# Nanobody substitutions at the interface with a cupin type-2 domain-containing protein

Target, a cupin type-2 domain-containing protein: MTTPPVTDLAAELREVTAHWTPRVVGRVNDQYVKVAKLLGELTWHAHDAEDEMFLVVSGRLRIQLPDDQEVVLGPGQFHVVPRGVRHNPVADEEVEIVLIETVTTAHTGDVVVPGTVPVERQAGDFR

Starting nanobody, numbered sequentially along the chain: QVQLVESGGGLVQAGGSLRLSCTASGYSVSLIIMAWYRQAPGKERELVAAIFIKGSIHYADSVKGRFTISRDNTKNTVSLQMDSLKPEDTAVYYCNAIVWDEDGGEPEGFWGQGTQVTVSS

A model of the two together, with the target as the first chain:
């Protein structure tokens, strides 16, 4: 058994070529660790089945929330958007972030998903 | 699925102009962001300009005032007007689209094949 390599977030972020296109860089249990670059905004959305953590590595991220609420994140800060909560992340200038969010897994019942495969063997999602 | 086709590249003398076009096809959801990136030999791919779904626009500092991005929704086309071209603008230019299905997927990025822009001094 070999020790997994150390992940350098700055190095992994340099491999991100497009904004809003997360790169999986690790996994802890049934959670992916992803990095991304954001600029501008997509649209208001919610994730029905999963919480989502936004952690800022560099820059500044605004996350618009219901009832005219907003959180502002700088380097070293994070916010967890609970499942079902509509939100709109906005980056007025480029921001580099870590995301933590659930892999799709079948823990019971009749659906089997990649969450049970080793990180190095996921179907092209992780390098 | 989504296909992006760039056109308009070529050779031009410094101070000249080119207009790049990118036509998107094969998608059934709204495009969210359309952008132009470029990659010069030996350098990393960099964002040149982006137009967001609400119409706001971002430019790289190196092209502000010289390049203009625009979108024609009737032709499903994004264009990059490049004026006052300099030799350092020489690169392969790539169209990028970020597409998101509000039914719960993550945003997905698509790339064109690239078009060469060469600016001679």
């Amino acid at each position: 058994m070999t020790t997994p390599p150390v992940t350098d977030l700055a190095a992994e972020l340099r491999e991100v070529t497009a904004h809003w296109t997360p790169r999986v860089v690790g996994r802890v249990n049934d959670q992916y660790v992803k990095v991304a670059k954001l600029l501008g905004e997509l649209t208001w959305h919610a994730h029905d089945a999963e919480d989502e953590m936004f952690l800022v590595v560099s820059g500044r991220l605004r996350i618009q929330l219901p009832d005219d609420q907003e959180v502002v994140l700088g380097p070293g800060q994070f916010h967890v958007v609970p499942r079902g909560v509509r939100h709109n992340p906005v980056a007025d200038e480029e921001v580099e972030i870590v995301l933590i969010e659930t892999v799709t897994t079948a823990h019971t019942g009749d659906v089997v998903v990649p969450g049970t495969v080793p990180v190095e063997r996921q179907a092209g999602d992780f390098r | 699925q989504v296909q992006l086709v760039e056109s308009g590249g070529g050779l031009v003398q410094a101070g000249g102009s080119l207009r790049l076009s990118c036509t998107a096809s094969g998608y059934s959801v709204s495009l969210i962001i359309m952008a132009w990136y470029r990659q010069a030999p030996g350098k990393e791919r960099e964002l040149v300009a982006a137009i967001f779904i609400k119409g706001s626009i971002h430019y790289a500092d190196s092209v502000k005032g010289r390049f203009t991005i625009s979108r024609d929704n009737t032709k499903n086309t994004v264009s990059l007007q490049m004026d006052s071209l300099k030799p350092e603008d020489t690169a392969v230019y790539y169209c990028n689209a970020i597409v998101w299905d509000e039914d719960g997927g993550e945003p997905e990025g698509f790339w064109g094949q690239g078009t060469q822009v060469t600016v001679s001094s």

All structures and effects on binding reported here were computed rather than measured.

## CDR3 and the surface around target Trp20

In silico, P107L/G109A raised affinity for the target and became the incumbent. In CDR3, Pro107 had packed against target Leu42, whereas Leu107 reached both Leu42 and Trp20, and Ala109 added a faint contact with target Thr21. The pose shifted, bringing binder Ile32 onto target Thr43 and binder Ile98 onto Trp20. Broader hydrophobic packing probably explained the gain, although neither substitution was tested alone.

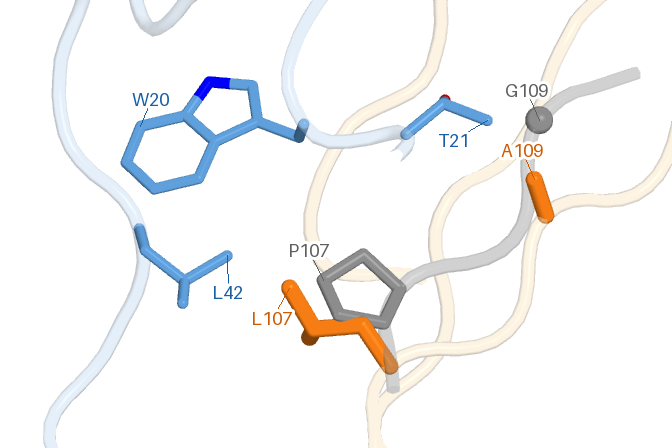
P107L/G109A beside target Trp20, Thr21 and Leu42, with old side chains gray, new ones orange and target residues blue. These views use one predicted model apiece and draw its polar contacts as dashes; the text goes by what most predictions agree on, which may be fewer bonds.

The main finding for I98V was a weaker predicted interaction. Ile98 in CDR3 had packed against target Trp20, but valine, one carbon shorter, only grazed His19, Trp20 and Thr21. The pose moved and binder Ile32 lost target Thr43, suggesting that isoleucine's reach helped seat the nanobody. The incumbent was retained.

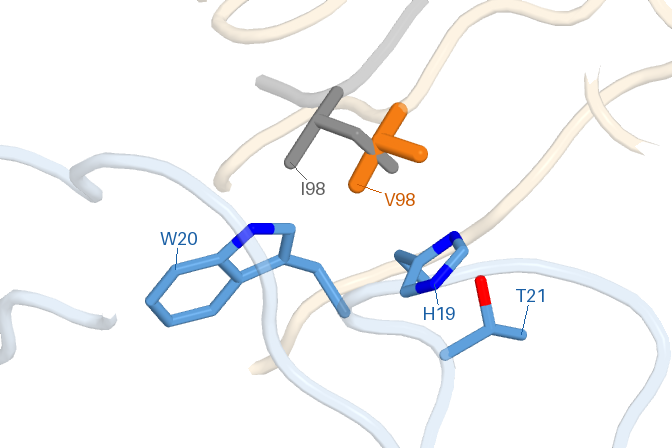
I98V beside target His19, Trp20 and Thr21.

## The binder loops along target Leu39 to His47

For F52L/L107F/F110V, predicted binding deteriorated sharply, and the variant was discarded. In the incumbent, Phe52 in CDR2 lay against target Leu39 and Gly40, Leu107 covered target Trp20 and Leu42, and binder Phe110 made no stable contact. No reliable pose emerged, so the loss could not be traced to one position.

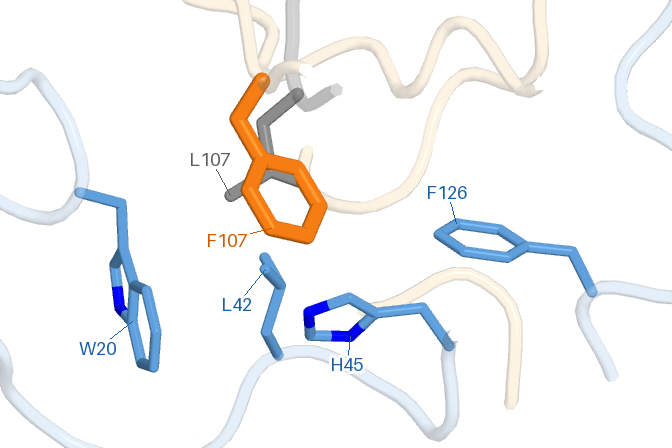
L107F beside target Trp20, Leu42, His45 and Phe126.

Grafting F52L/A109V onto the incumbent greatly loosened its modelled grip and left no dependable pose. Leucine may have been a poor replacement for the flat ring over target Leu39 and Gly40, or branched valine may have crowded target Thr21, which Ala109 had only brushed. Neither substitution was kept.

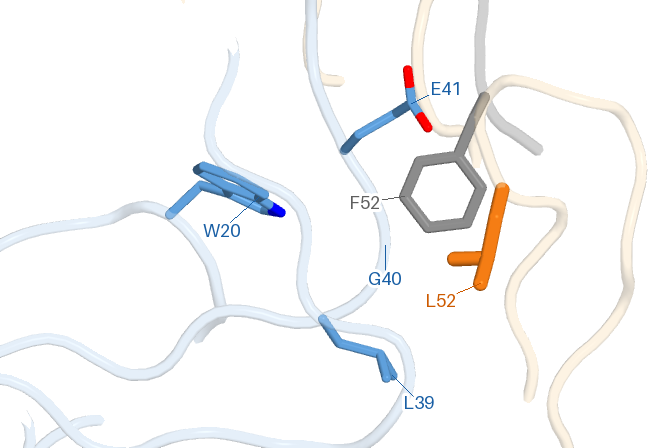
F52L beside target Trp20, Leu39, Gly40 and Glu41.

In silico, F52Y/I98L/G105L lowered affinity substantially and was set aside. It altered three contacts at once: binder Phe52 on target Leu39 and Gly40, binder Ile98 on target Trp20, and a backbone hydrogen bond from Gly105 in CDR3 to target His47. The complex could not be modelled confidently, which left the cause open.

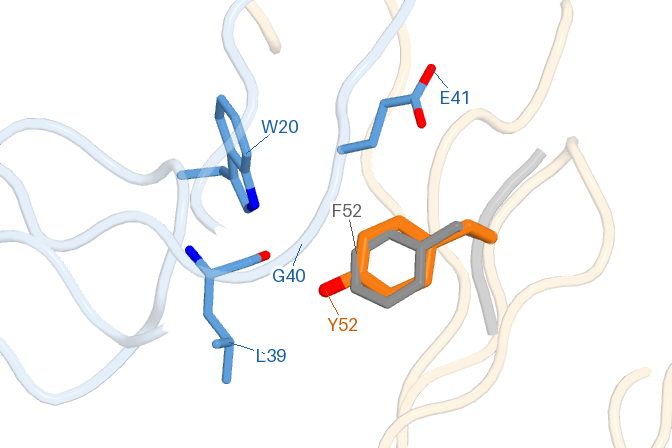
F52Y, laid onto the incumbent's pose, beside target Trp20, Leu39, Gly40 and Glu41.

The notable point about I32L/L107F was that it left the predicted interaction about the same. In CDR1, Leu32 gave up the contacts that Ile32 had made with target Leu42 and Thr43. However, Phe107 added target His45 to Trp20 and Leu42, and binder Ile33 and Ile53 gained packing on Leu42. Gains and losses may have cancelled, and the incumbent stood.

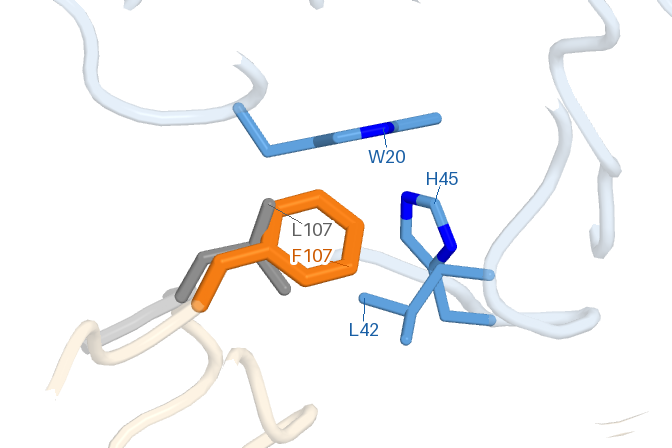
L107F beside target Trp20, Leu42 and His45.

With I33M/I53W/I98D, predicted binding fell steeply, and the variant was rejected without a credible pose. Binder Ile33 and Ile98 had both packed on target Trp20, while Ile53 in CDR2 had lightly touched target Leu42. Burying a charged aspartate against the indole ring was a plausible cause, though the longer methionine or bulky tryptophan could also have interfered.

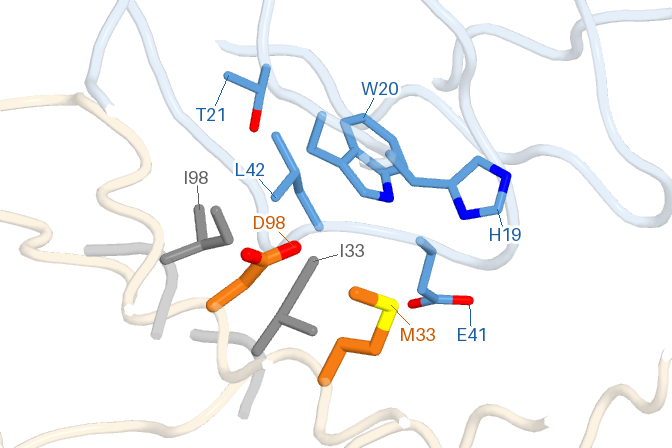
I98D and I33M beside target His19, Trp20, Thr21, Glu41 and Leu42.

Introducing A109K into the incumbent severely weakened its computed hold on the target and was not pursued. Ala109 had just reached target Thr21, and with lysine no trustworthy pose was found. This single substitution suggested that the site had little tolerance for a long, charged side chain.

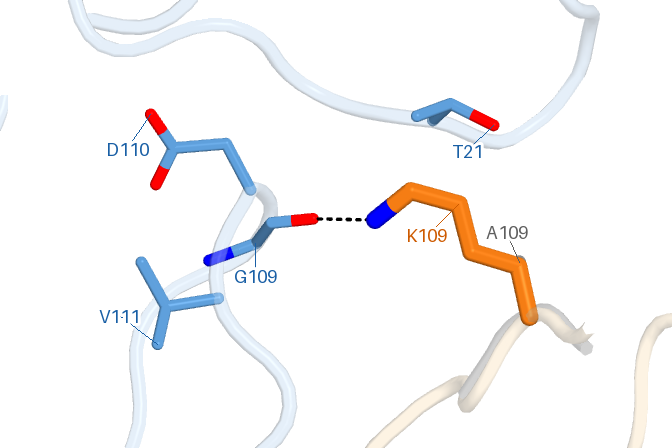
A109K beside target Thr21, Gly109, Asp110 and Val111.

In silico, G105S reduced affinity, so the incumbent remained. Ser105 preserved the backbone hydrogen bond to target His47, but the pose shifted, separating binder Ile32 from target Thr43 and binder Ile98 from target Trp20. Glycine may have allowed a CDR3 conformation that satisfied the hydrogen bond and the more distant packing together.

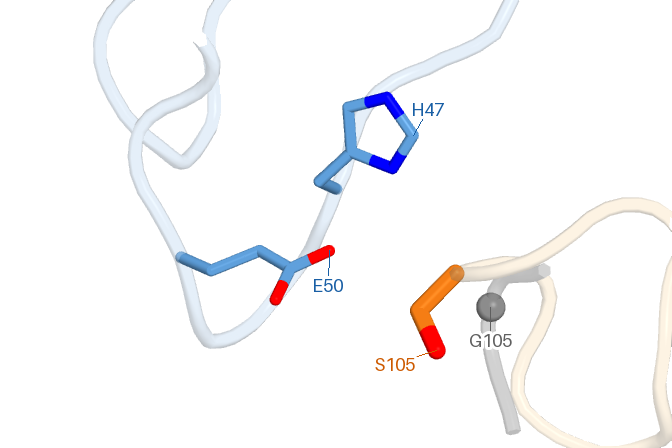
G105S beside target His47 and Glu50.

## CDR2 at target Leu39 to Glu41, and the flanking loops

The main finding for F52Y was a much stronger predicted interaction, and it became the incumbent. Tyr52 kept the ring packing on target Leu39 and Gly40 and added a hydrogen bond to the Leu39 backbone, presumably through its hydroxyl. An exposed stretch of backbone can accommodate both a flat ring and a polar partner. The earlier loss with F52Y/I98L/G105L therefore probably involved one or both leucines.

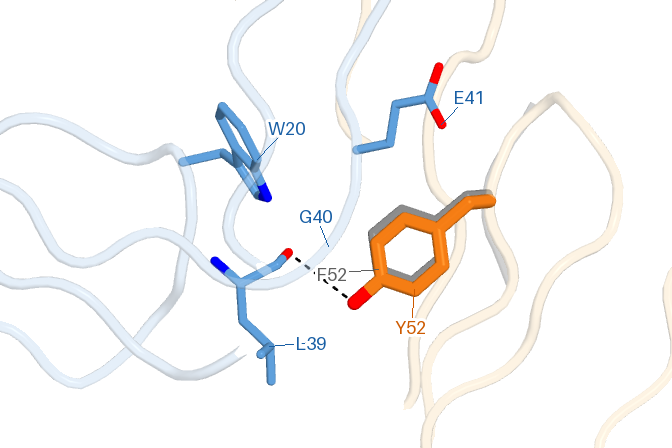
F52Y beside target Trp20, Leu39, Gly40 and Glu41.

For Y52T/W100K/E106Y, predicted binding declined drastically, and none of the three was retained. Threonine lacked the ring and reach of Tyr52 at target Leu39, and lysine replaced the CDR3 tryptophan that had packed on target His45 and His47. Binder Glu106 had made no persistent contact. Without a reliable pose, these effects could not be separated.

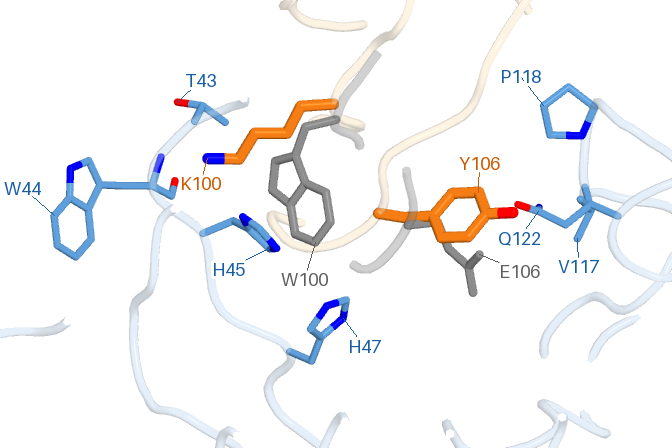
E106Y and W100K, laid onto the incumbent's pose, beside target Thr43, Trp44, His45, His47, Val117, Pro118 and Gln122.

Grafting I33T/L107M/F110L onto the incumbent markedly loosened its modelled grip, and the variant was dropped. In a shifted pose, Thr33 left target Trp20 and only skimmed Glu41 and Leu42, while Met107 kept Leu42 but also lost Trp20. Binder position 110 still made no stable contact. New packing of binder Ile98 on Leu42 apparently did not offset the reduced coverage of Trp20.

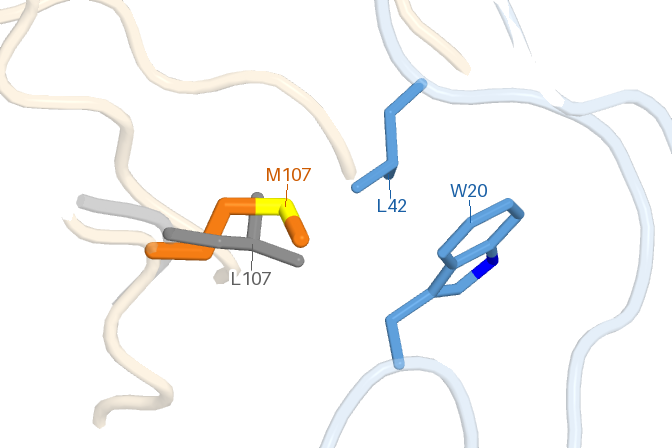
L107M beside target Trp20 and Leu42.

In silico, K54R had little effect on affinity and was not adopted. Lys54 in CDR2 had both packed against target Glu41 and formed a salt bridge with it. Arginine preserved only the salt bridge, and the pose moved so that binder Trp100 met target Thr43. Either positive side chain appeared to suit this acidic partner.

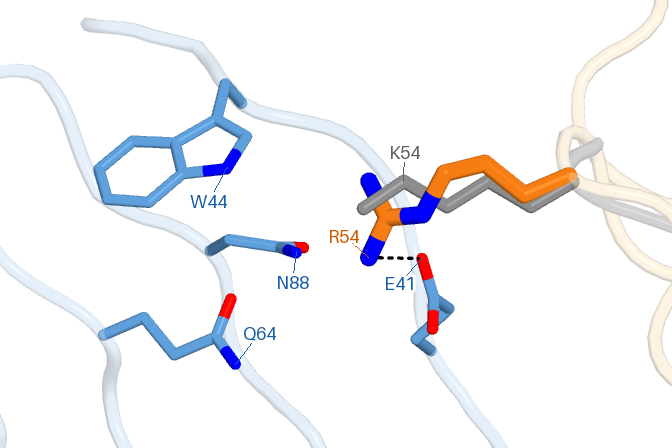
K54R beside target Glu41, Trp44, Gln64 and Asn88.

## CDR3 and CDR2 across target Leu39 to Glu50

The notable point about I57T/W100L/D101E was that it strengthened the predicted interaction, making it the incumbent. Leu100 packed on target His45 but lost tryptophan's contact with His47. Binder positions 57 in CDR2 and 101 in CDR3 made no steady contact before or after. The pose shifted, but the contacts did not explain the gain, and no single substitution could be credited.

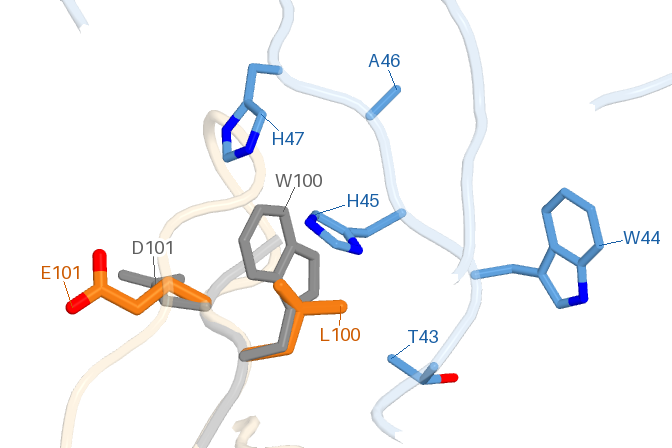
W100L and D101E beside target Thr43, Trp44, His45, Ala46 and His47.

With Y52S/E106D/L107K, predicted binding worsened greatly, no confident model was obtained, and the incumbent stood. Serine removed the ring that had lain on target Leu39 and Gly40, and lysine put a charge where Leu107 had packed on target Leu42. Aspartate preserved the negative charge that binder Glu106 had held near target Glu50. Any of these could have contributed.

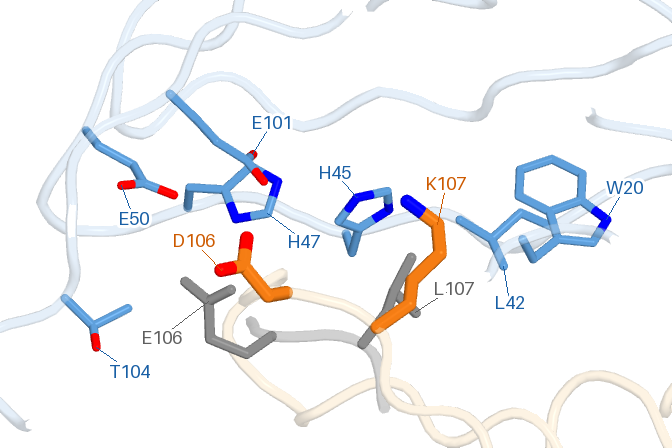
E106D and L107K, laid onto the incumbent's pose, beside target Trp20, Leu42, His45, His47, Glu50, Glu101 and Thr104.

Introducing Y52F/L107Y into the incumbent considerably weakened its computed hold, and the pair was rejected. Phe52 still packed on target Leu39 and Gly40 but lost the backbone hydrogen bond. Tyr107 added target Trp20 and Pro22 to Leu42, and framework Tyr37 gained a hydrogen bond to target His19. The decline despite these additions was consistent with an important role for the Tyr52 hydroxyl, although a cost from Tyr107 was not excluded.

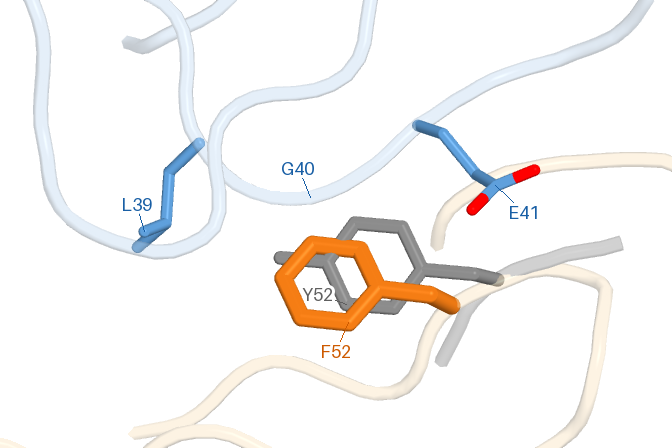
Y52F beside target Leu39, Gly40 and Glu41.

In silico, L31G/G104T/L107P lowered affinity sharply and was not carried forward. Position 31 in CDR1 had no steady contact in either form. Thr104 in CDR3 made a backbone hydrogen bond to target His47, which Gly104 had only grazed, but Pro107 packed on target Pro22 instead of Leu42. Binder Ile32 lost target Leu42 and Thr43, framework Arg45 lost its hydrogen bond to target Thr17, and binder Glu106 approached the like-charged target Glu101. These changes apparently outweighed new packing of binder Ile33 and Ile98 on Leu42.

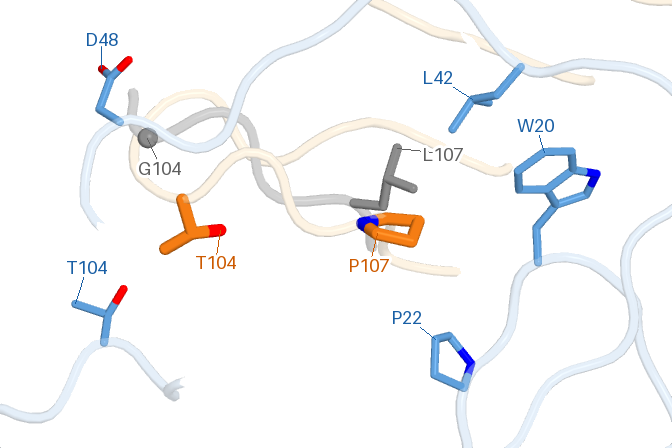
L107P and G104T beside target Trp20, Pro22, Leu42, Asp48 and Thr104.

The main finding for Y52I/I53V/G105W was a far weaker predicted interaction, with no dependable pose, so the incumbent was kept. Isoleucine could not reproduce the ring packing and hydrogen bond of Tyr52 at target Leu39. Tryptophan added bulk where Gly105 had bonded to target His47, while valine shortened Ile53, which had only brushed target Leu42 and Thr43. The first two seemed the likelier causes.

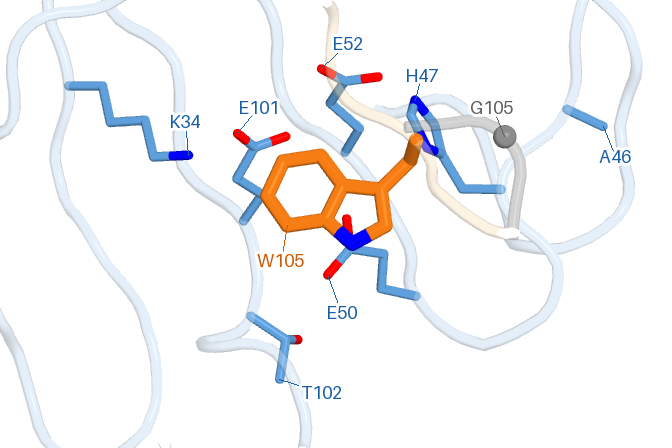
G105W, laid onto the incumbent's pose, beside target Lys34, Ala46, His47, Glu50, Glu52, Glu101 and Thr102.

## The complete interface

The best design carried F52Y/I57T/W100L/D101E/P107L/G109A. It had a confidently modelled interface and was predicted to bind far better than the starting nanobody.

Final sequence: QVQLVESGGGLVQAGGSLRLSCTASGYSVSLIIMAWYRQAPGKERELVAAIYIKGSTHYADSVKGRFTISRDNTKNTVSLQMDSLKPEDTAVYYCNAIVLEEDGGELEAFWGQGTQVTVSS

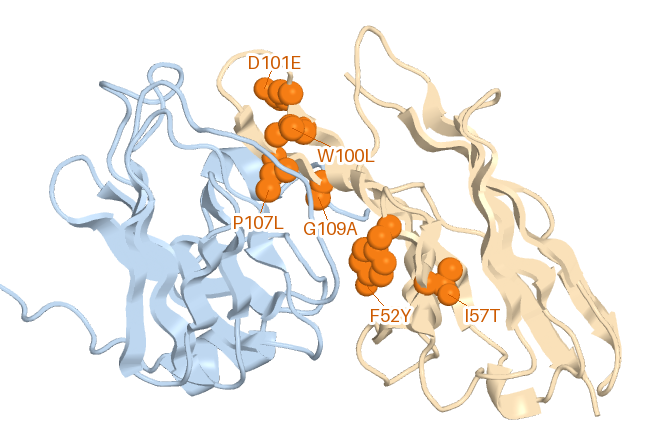
The final complex, with the target pale blue, the binder pale orange and side chains that differ from the start as orange spheres.

The predictions favored tyrosine at binder position 52 most clearly, packing on target Leu39 and Gly40 and hydrogen bonding to the Leu39 backbone. They also favored hydrophobic coverage of the target, with binder Ile33 and Ile98 on Trp20, Ile32 and Leu107 on Leu42, and Leu100 on His45. Lysine or arginine at binder position 54 suited target Glu41, glycine at 105 suited His47, and a small alanine at 109 fitted beside Thr21. Binder Tyr37, Arg45, Leu47 and Trp111 in the framework contacted target Thr17 to His19, and binder His58 packed on Leu39, but none of these was varied.

The predictions argued against shortening binder Ile98, adding a side chain at 105 or placing lysine at 109. Every variant with a nonaromatic residue at 52, or with a charge at 98 or 107, also fared much worse, although each carried other substitutions. Overall, they favored preserving the packing around target Trp20 and Leu42 while giving the Leu39 backbone a hydrogen-bonding partner.